Mutating a nanobody against a Nonomuraea crystallin-domain protein

The starting design is a 118-residue nanobody (VHH), modelled against the strands and adjoining loops of a Streptomyces killer toxin-like beta/gamma crystallin domain-containing protein from Nonomuraea. All structures and outcomes here are computed predictions, plausible but untested by experiment.

Target sequence: MRKRSATLAAAAFALGFTGLTATPALAIDNVVCRDGAGFTEIHNEKRHCFANAGSADVYIADVYKINAGNNNITIIYGEYPNQNHNFKSIQINKWGEETFNPRIFVQDVIIK

Starting nanobody: QVQLVESGGGLVQAGGSLRLSCAASGSTSSILTMGWYRQAPGKERELVAAIRTFSGRTYYADSVKGRFTISRDNAKNTVYLQMNSLKPEDTAVYYCAALTTTEPDNYWGQGTQVTVSS

In silico complex, binder last:
């Protein structure tokens, strides 16, 4: 179990993801949101914030908006109803915003 | 830009093993995930196994966990699917897929037939 980053989402269709630890090198973390911090933000009924370079499996359902914040990011996502079987990707540049209608299932967040 | 070439399919008896290979070429530095899907007659295509290129994290469908292993040769942009303890239910066309940064949808191989006889 180990160290590294705030964690890891469980593989599930339902809401309710679990997090993640730390190392000497920074790793991507699911962090407490702070306005003005420049965090990458993923929005469904909740606000999910991410900091530091790296990648995380997040499994966030029903996402309608992603803000890159002070990061260049790549998102791996799926579209319902095949969200776990047909993955797609999108790159979002710093301070960019993408909205999704219909909503998407976010699999991975990659901060460069 | 990404081309995928599969190999290793064939006919095998139940309980046997096969190893599938998929070599990627072209703009391979853009690849985020490689994996294997399968489609049996009358069924929808399903994801069997996948591997993320940077983290090495793997995914397996429940029906193949413990029997199939996906691996990747990082230097060669090649993924392998080791299929052990094969069952007639594993009979399908197996497709290699790659998800890249440059296109939202997967690139697909042509598919390779795996037939497991009882």
């Amino acid at each position: 179990m180990r160290k590294r980053s705030a964690t890891l989402a469980a593989a599930a269709f339902a809401l309710g993801f679990t997090g993640l630890t730390a190392t000497p090198a920074l790793a991507i973390d699911n962090v407490v949101c702070r306005d003005g911090a420049g965090f990458t933000e993923i929005h469904n009924e909740k606000r999910h914030c991410f900091a530091n370079a790296g990648s995380a499996d997040v499994y966030i359902a029903d996402v309608y908006k992603i803000n890159a914040g002070n990061n260049n990011i790549t998102i791996i996502y799926g579209e319902y109803p095949n969200q776990n079987h047909n993955f797609k990707s999108i790159q979002i540049n710093k301070w960019g915003e993408e909205t999704f209608n219909p909503r998407i299932f976010v699999q991975d967040v990659i901060i460069k | 830009q990404v081309q995928l070439v599969e190999s290793g399919g064939g006919l095998v008896q139940a309980g046997g093993s096969l190893r599938l290979s998929c070599a990627a070429s072209g703009s391979t530095s853009s690849i985020l995930t490689m994996g294997w899907y399968r489609q049996a007659p009358g069924k929808e295509r399903e994801l069997v196994a996948a591997i993320r290129t940077f983290s090495g994290r793997t995914y397996y469908a429940d029906s193949v966990k413990g029997r199939f292993t996906i691996s990747r040769d990082n230097a060669k942009n090649t993924v392998y699917l080791q299929m052990n303890s094969l069952k007639p239910e594993d009979t399908a066309v197996y497709y290699c897929a790659a998800l890249t940064t440059t296109e939202p949808d997967n690139y697909w191989g042509q598919g390779t037939q795996v037939t497991v006889s009882s």

Residues are numbered sequentially along each chain, not by an antibody scheme. The binder's CDR3 lies along a target strand, where T100, E103 and P104 hydrogen-bond through their backbones to target S89. In the same loop, L99 rests against target I76, F87, K88 and S89, T101 meets target Q91, and D105 forms a salt bridge with target K88. From CDR2, R52 and R57 pair with target D108 and D57, respectively. L32 in CDR1 touches target T74 and I76, while framework residues Y37 and L47 meet target H85 and F87.

1. The first variant combines L99F and T101V in CDR3 and is predicted to diminish binding. It enlarges the leucine lying against target I76 and F87 and removes a hydroxyl beside target Q91. The variant cannot be placed reliably on the target, so its new contacts are unknown and neither mutation can be singled out.

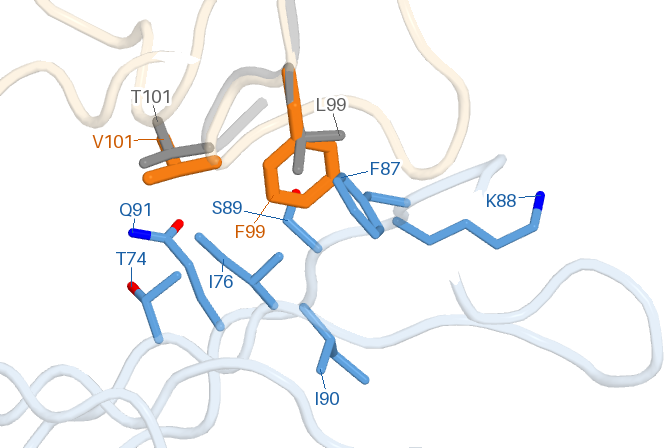
L99F and T101V overlaid on the earlier pose, with old side chains in gray, new ones in orange, and target residues including I76, F87 and Q91 in blue. Dashes in these pictures mark polar contacts in a single prediction; a bond that most other predictions lack is treated as absent in the text.

2. Pairing R57Y in CDR2 with P104L in CDR3 gives what is expected to be a weaker binder than the start. Tyrosine cannot keep the salt bridge to target D57, and leucine frees a backbone that proline constrains next to target S89. Either could matter, but the modelled complex is too uncertain to tell.

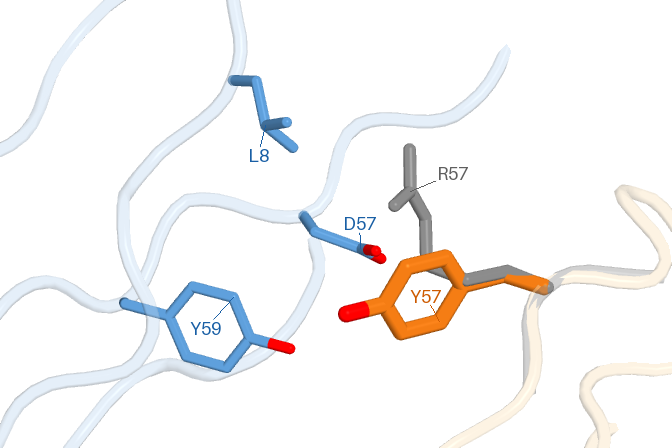
R57Y overlaid on the earlier pose, near target D57 and Y59.

3. With L99Q and T101H in CDR3, predicted binding falls. Glutamine brings a polar amide to a position facing the nonpolar target I76 and F87, and histidine adds bulk near target Q91. No dependable pose emerges to test either explanation, and the starting design is retained.

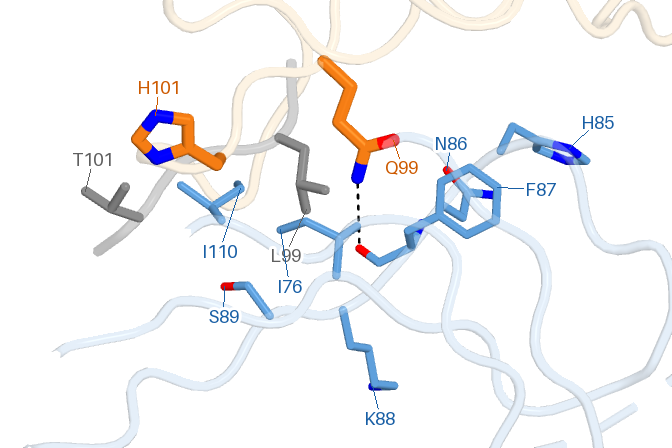
L99Q and T101H with target residues including I76, F87, K88 and S89.

4. The CDR2 mutation S55N is predicted to boost binding. The binder's serine has no steady contact, and the asparagine only grazes target S55 and D57. Its neighbour F54, however, now settles against target I76 and D108, so the benefit may be indirect, through the way the loop presents that ring. This variant becomes the best design so far.

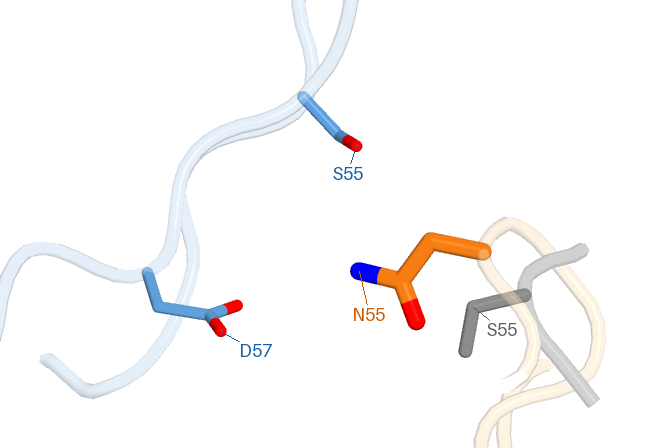
Binder mutation S55N beside target S55 and D57.

5. Adding R57M in CDR2 and T100I in CDR3 is expected to weaken binding. Methionine lacks the charge that pairs with target D57. Binder T100 bonds to target S89 through its backbone, which isoleucine could in principle also do, but the variant's placement is unresolved. Both variants that remove binder R57 fare worse, which suggests a useful salt bridge without isolating it.

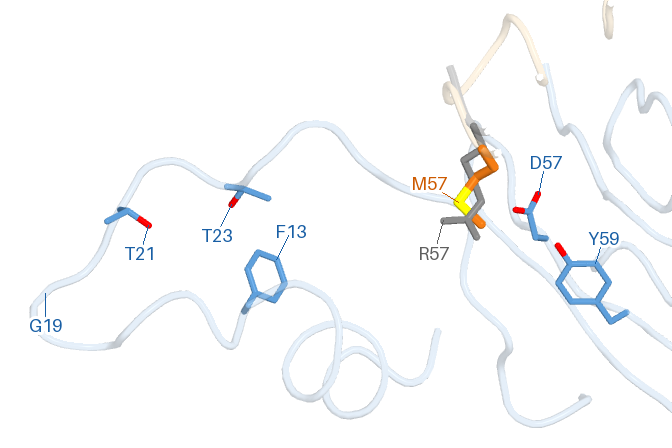
R57M with target residues including D57 and Y59.

6. A variant with T101E in CDR3 is expected to be a much stronger binder. Threonine only leans on target Q91. Glutamate keeps that contact, reaches target T74 to pack and hydrogen-bond there, and forms a salt bridge with target K112. Its length and negative charge appear to suit this polar patch, outweighing the lost contact between binder L32 and target T74. T101E is carried forward with S55N.

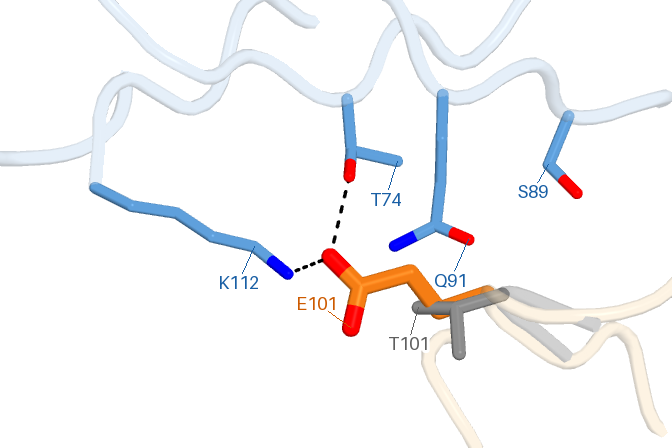
T101E among target T74, S89, Q91 and K112.

7. Together, L32T in CDR1 and E101R in CDR3 are predicted to diminish binding sharply. Arginine puts a positive charge where glutamate pairs with target K112, and threonine offers target I76 less nonpolar surface than leucine. Charge repulsion is a plausible cause, although paired mutations and an uncertain pose leave that open. Both are discarded.

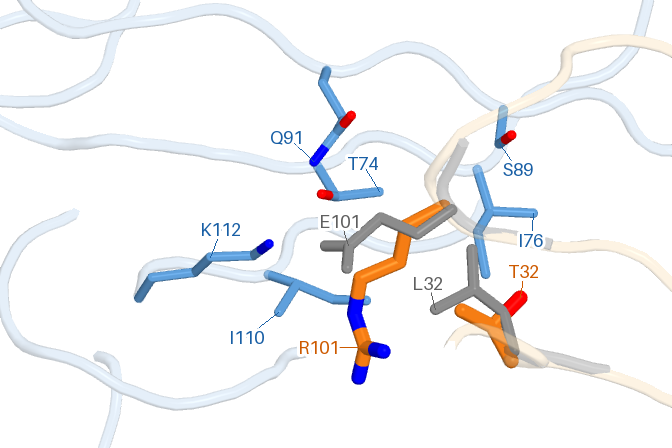
E101R and L32T overlaid on the earlier pose, with target residues including T74, I76, Q91 and K112.

8. On its own, L99T in CDR3 lowers predicted binding. The shorter threonine still meets target F87 and K88 but no longer reaches I76 or S89. Binder Y37 also trades its hydrogen bond to the backbone of target H85 for contact with target N86. Leucine probably covers this partly hydrophobic surface more completely, and it stays.

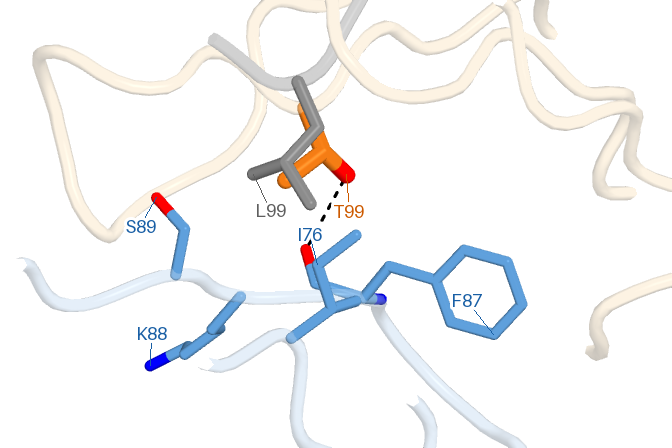
L99T facing target I76, F87, K88 and S89.

9. N106L, near the end of CDR3, is predicted to boost binding. The asparagine brushes target N86 and F87, and the leucine makes only glancing contact with F87. A nonpolar side chain may be more comfortable near that ring, but the contacts do not explain the gain. N106L joins the best design so far.

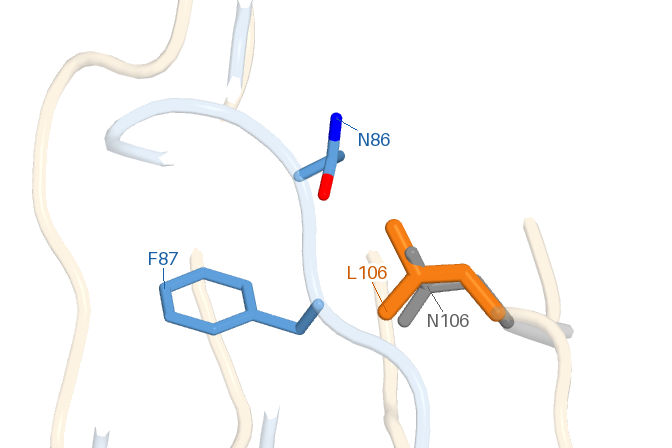
N106L near target N86 and F87.

10. The CDR1 variant L32M is expected to be a weaker binder. Leucine rests on target I76, whereas methionine touches both I76 and T74, so wider contact brings no advantage here. The cost of ordering a more flexible side chain is one possible reason. Leucine is kept.

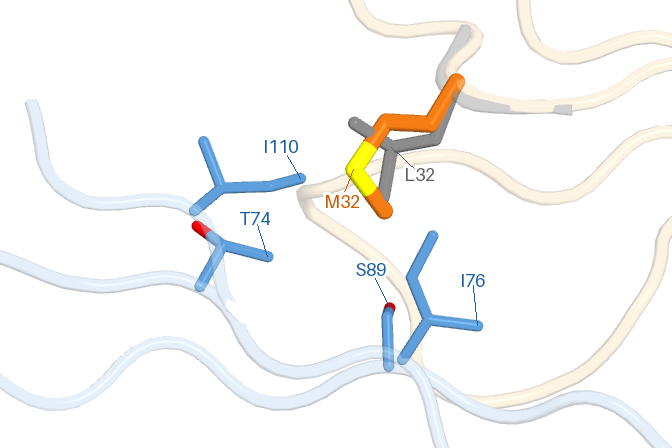
L32M with target T74, I76, S89 and I110.

11. Combining L32F in CDR1 with E103K in CDR3 greatly diminishes predicted binding. Phenylalanine spreads beyond target I76 onto T74 and I110, while binder E101 loses its hydrogen bond and packing with target T74. Lysine at binder position 103 preserves the backbone bond to target S89. The ring may be crowding E101 away from its partner, though this variant cannot separate the mutations, and it is set aside.

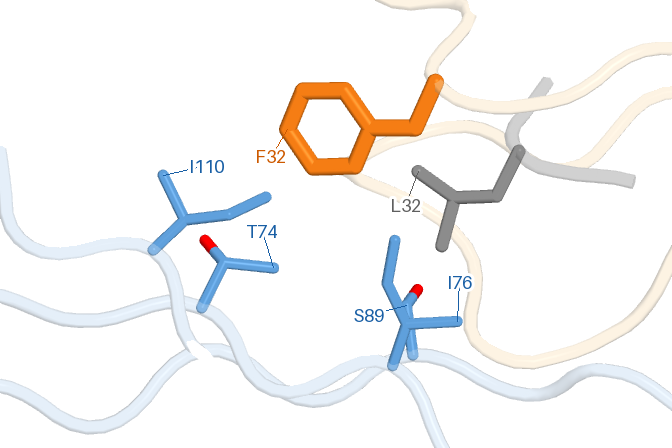
L32F with target T74, I76, S89 and I110.

12. The CDR3 mutation L99R is expected to make a far weaker binder, and it leaves no trustworthy model of the complex. Leucine lies against target I76, F87, K88 and S89. A long, positively charged arginine probably suits neither the nonpolar residues nor the lysine there.

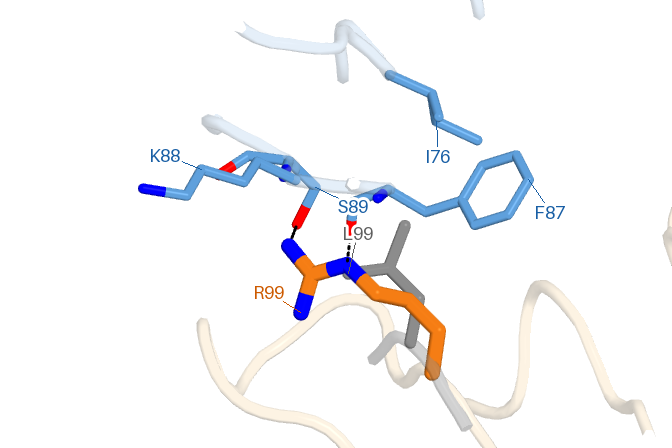
L99R with target I76, F87, K88 and S89.

13. At the same position, L99N is predicted to diminish binding severely. Asparagine stays against target F87 and hydrogen-bonds to its backbone, but gives up the packing on target I76, K88 and S89. Binder E103 also loses its backbone bond to target S89. Neither the new hydrogen bond nor closer contact between binder L106 and target F87 seems to compensate, and L99 remains.

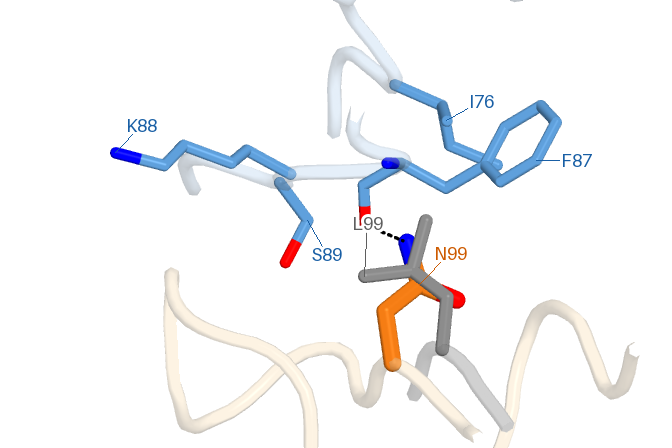
L99N facing target I76, F87, K88 and S89.

14. A variant carrying Y59I in CDR2 and E103K in CDR3 is expected to be a stronger binder. The binder's tyrosine has no consistent partner, whereas isoleucine sits against target F87, and binder R52 gains contact with target I76. Position 103 bonds to target S89 through its backbone with either side chain, which may be why it can accommodate a charge reversal. The added hydrophobic packing is a reasonable explanation, but the gain belongs to the pair, and both are carried forward.

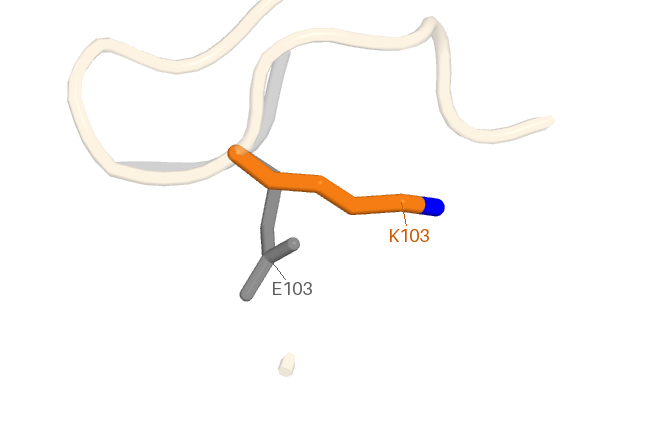
E103K, with no target residue close enough to be drawn.

15. Made alone, L99F in CDR3 is predicted to cause a large loss of binding. Phenylalanine touches the same target residues as leucine, yet binder K103 and P104 both lose their backbone bonds to target S89. The larger ring probably wedges CDR3 away from the strand. New contacts of binder R52 with target F87 and binder R57 with target Y59 do not make up the difference, and the mutation is dropped.

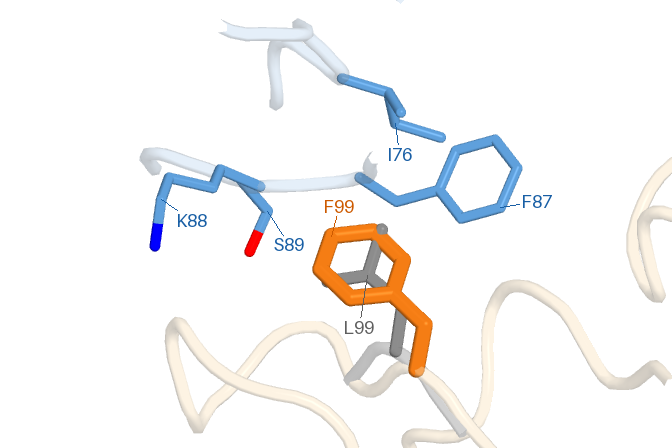
L99F facing target I76, F87, K88 and S89.

16. With R52N in CDR2, the nanobody is expected to be a weaker binder. Arginine lies against target I76, hydrogen-bonds to Q107 and forms a salt bridge with D108, whereas asparagine scarcely reaches target D57 and D108. Binder A50 also loses contact with target F87. Although binder N55 gains a hydrogen bond to target D57 and binder R57 meets target Y59, arginine's reach and charge appear to be worth more, so R52 is retained.

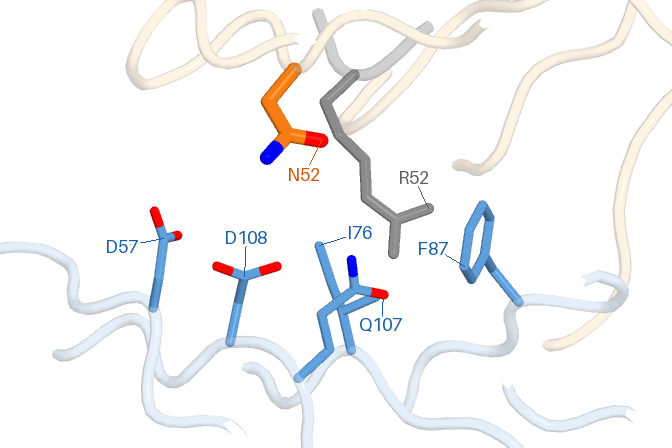
R52N among target D57, I76, F87, Q107 and D108.

The best design overall is variant 14, which carries S55N, Y59I, T101E, E103K and N106L. It is predicted to bind much more strongly than the starting design, and its interface is modelled with confidence.

Final sequence: QVQLVESGGGLVQAGGSLRLSCAASGSTSSILTMGWYRQAPGKERELVAAIRTFNGRTIYADSVKGRFTISRDNAKNTVYLQMNSLKPEDTAVYYCAALTETKPDLYWGQGTQVTVSS

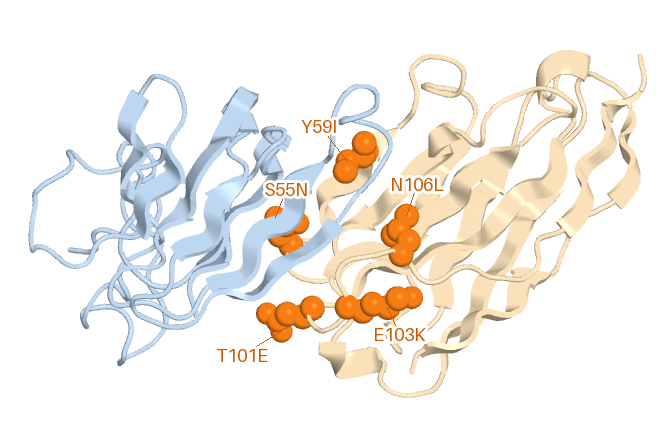
The whole final complex, with the target in pale blue, the binder in pale orange, and side chains that differ from the start as orange spheres.

Against this target, the predictions favor a binder that covers the hydrophobic I76 and F87 while holding its CDR3 backbone against target S89 through positions 100, 103 and 104. Leucine is preferred at binder position 99, where smaller polar, charged and aromatic replacements all fare worse. Around it, binder L32 and F54 cover target I76, and binder L47, A50 and I59 gather around target F87. Asparagine at binder position 55 and leucine at 106 are also favored, despite little direct contact.

Around this nonpolar centre, the predictions favor complementary charges: glutamate at binder position 101 for target K112, arginine at 52 for target D108 and, less certainly, arginine at 57 for target D57. Binder D105 pairs with target K88, though no variant tests it. The changes to avoid are those that remove or reverse these paired charges, or that put larger side chains at binder positions 32 and 99, where extra bulk may cost neighbouring hydrogen bonds.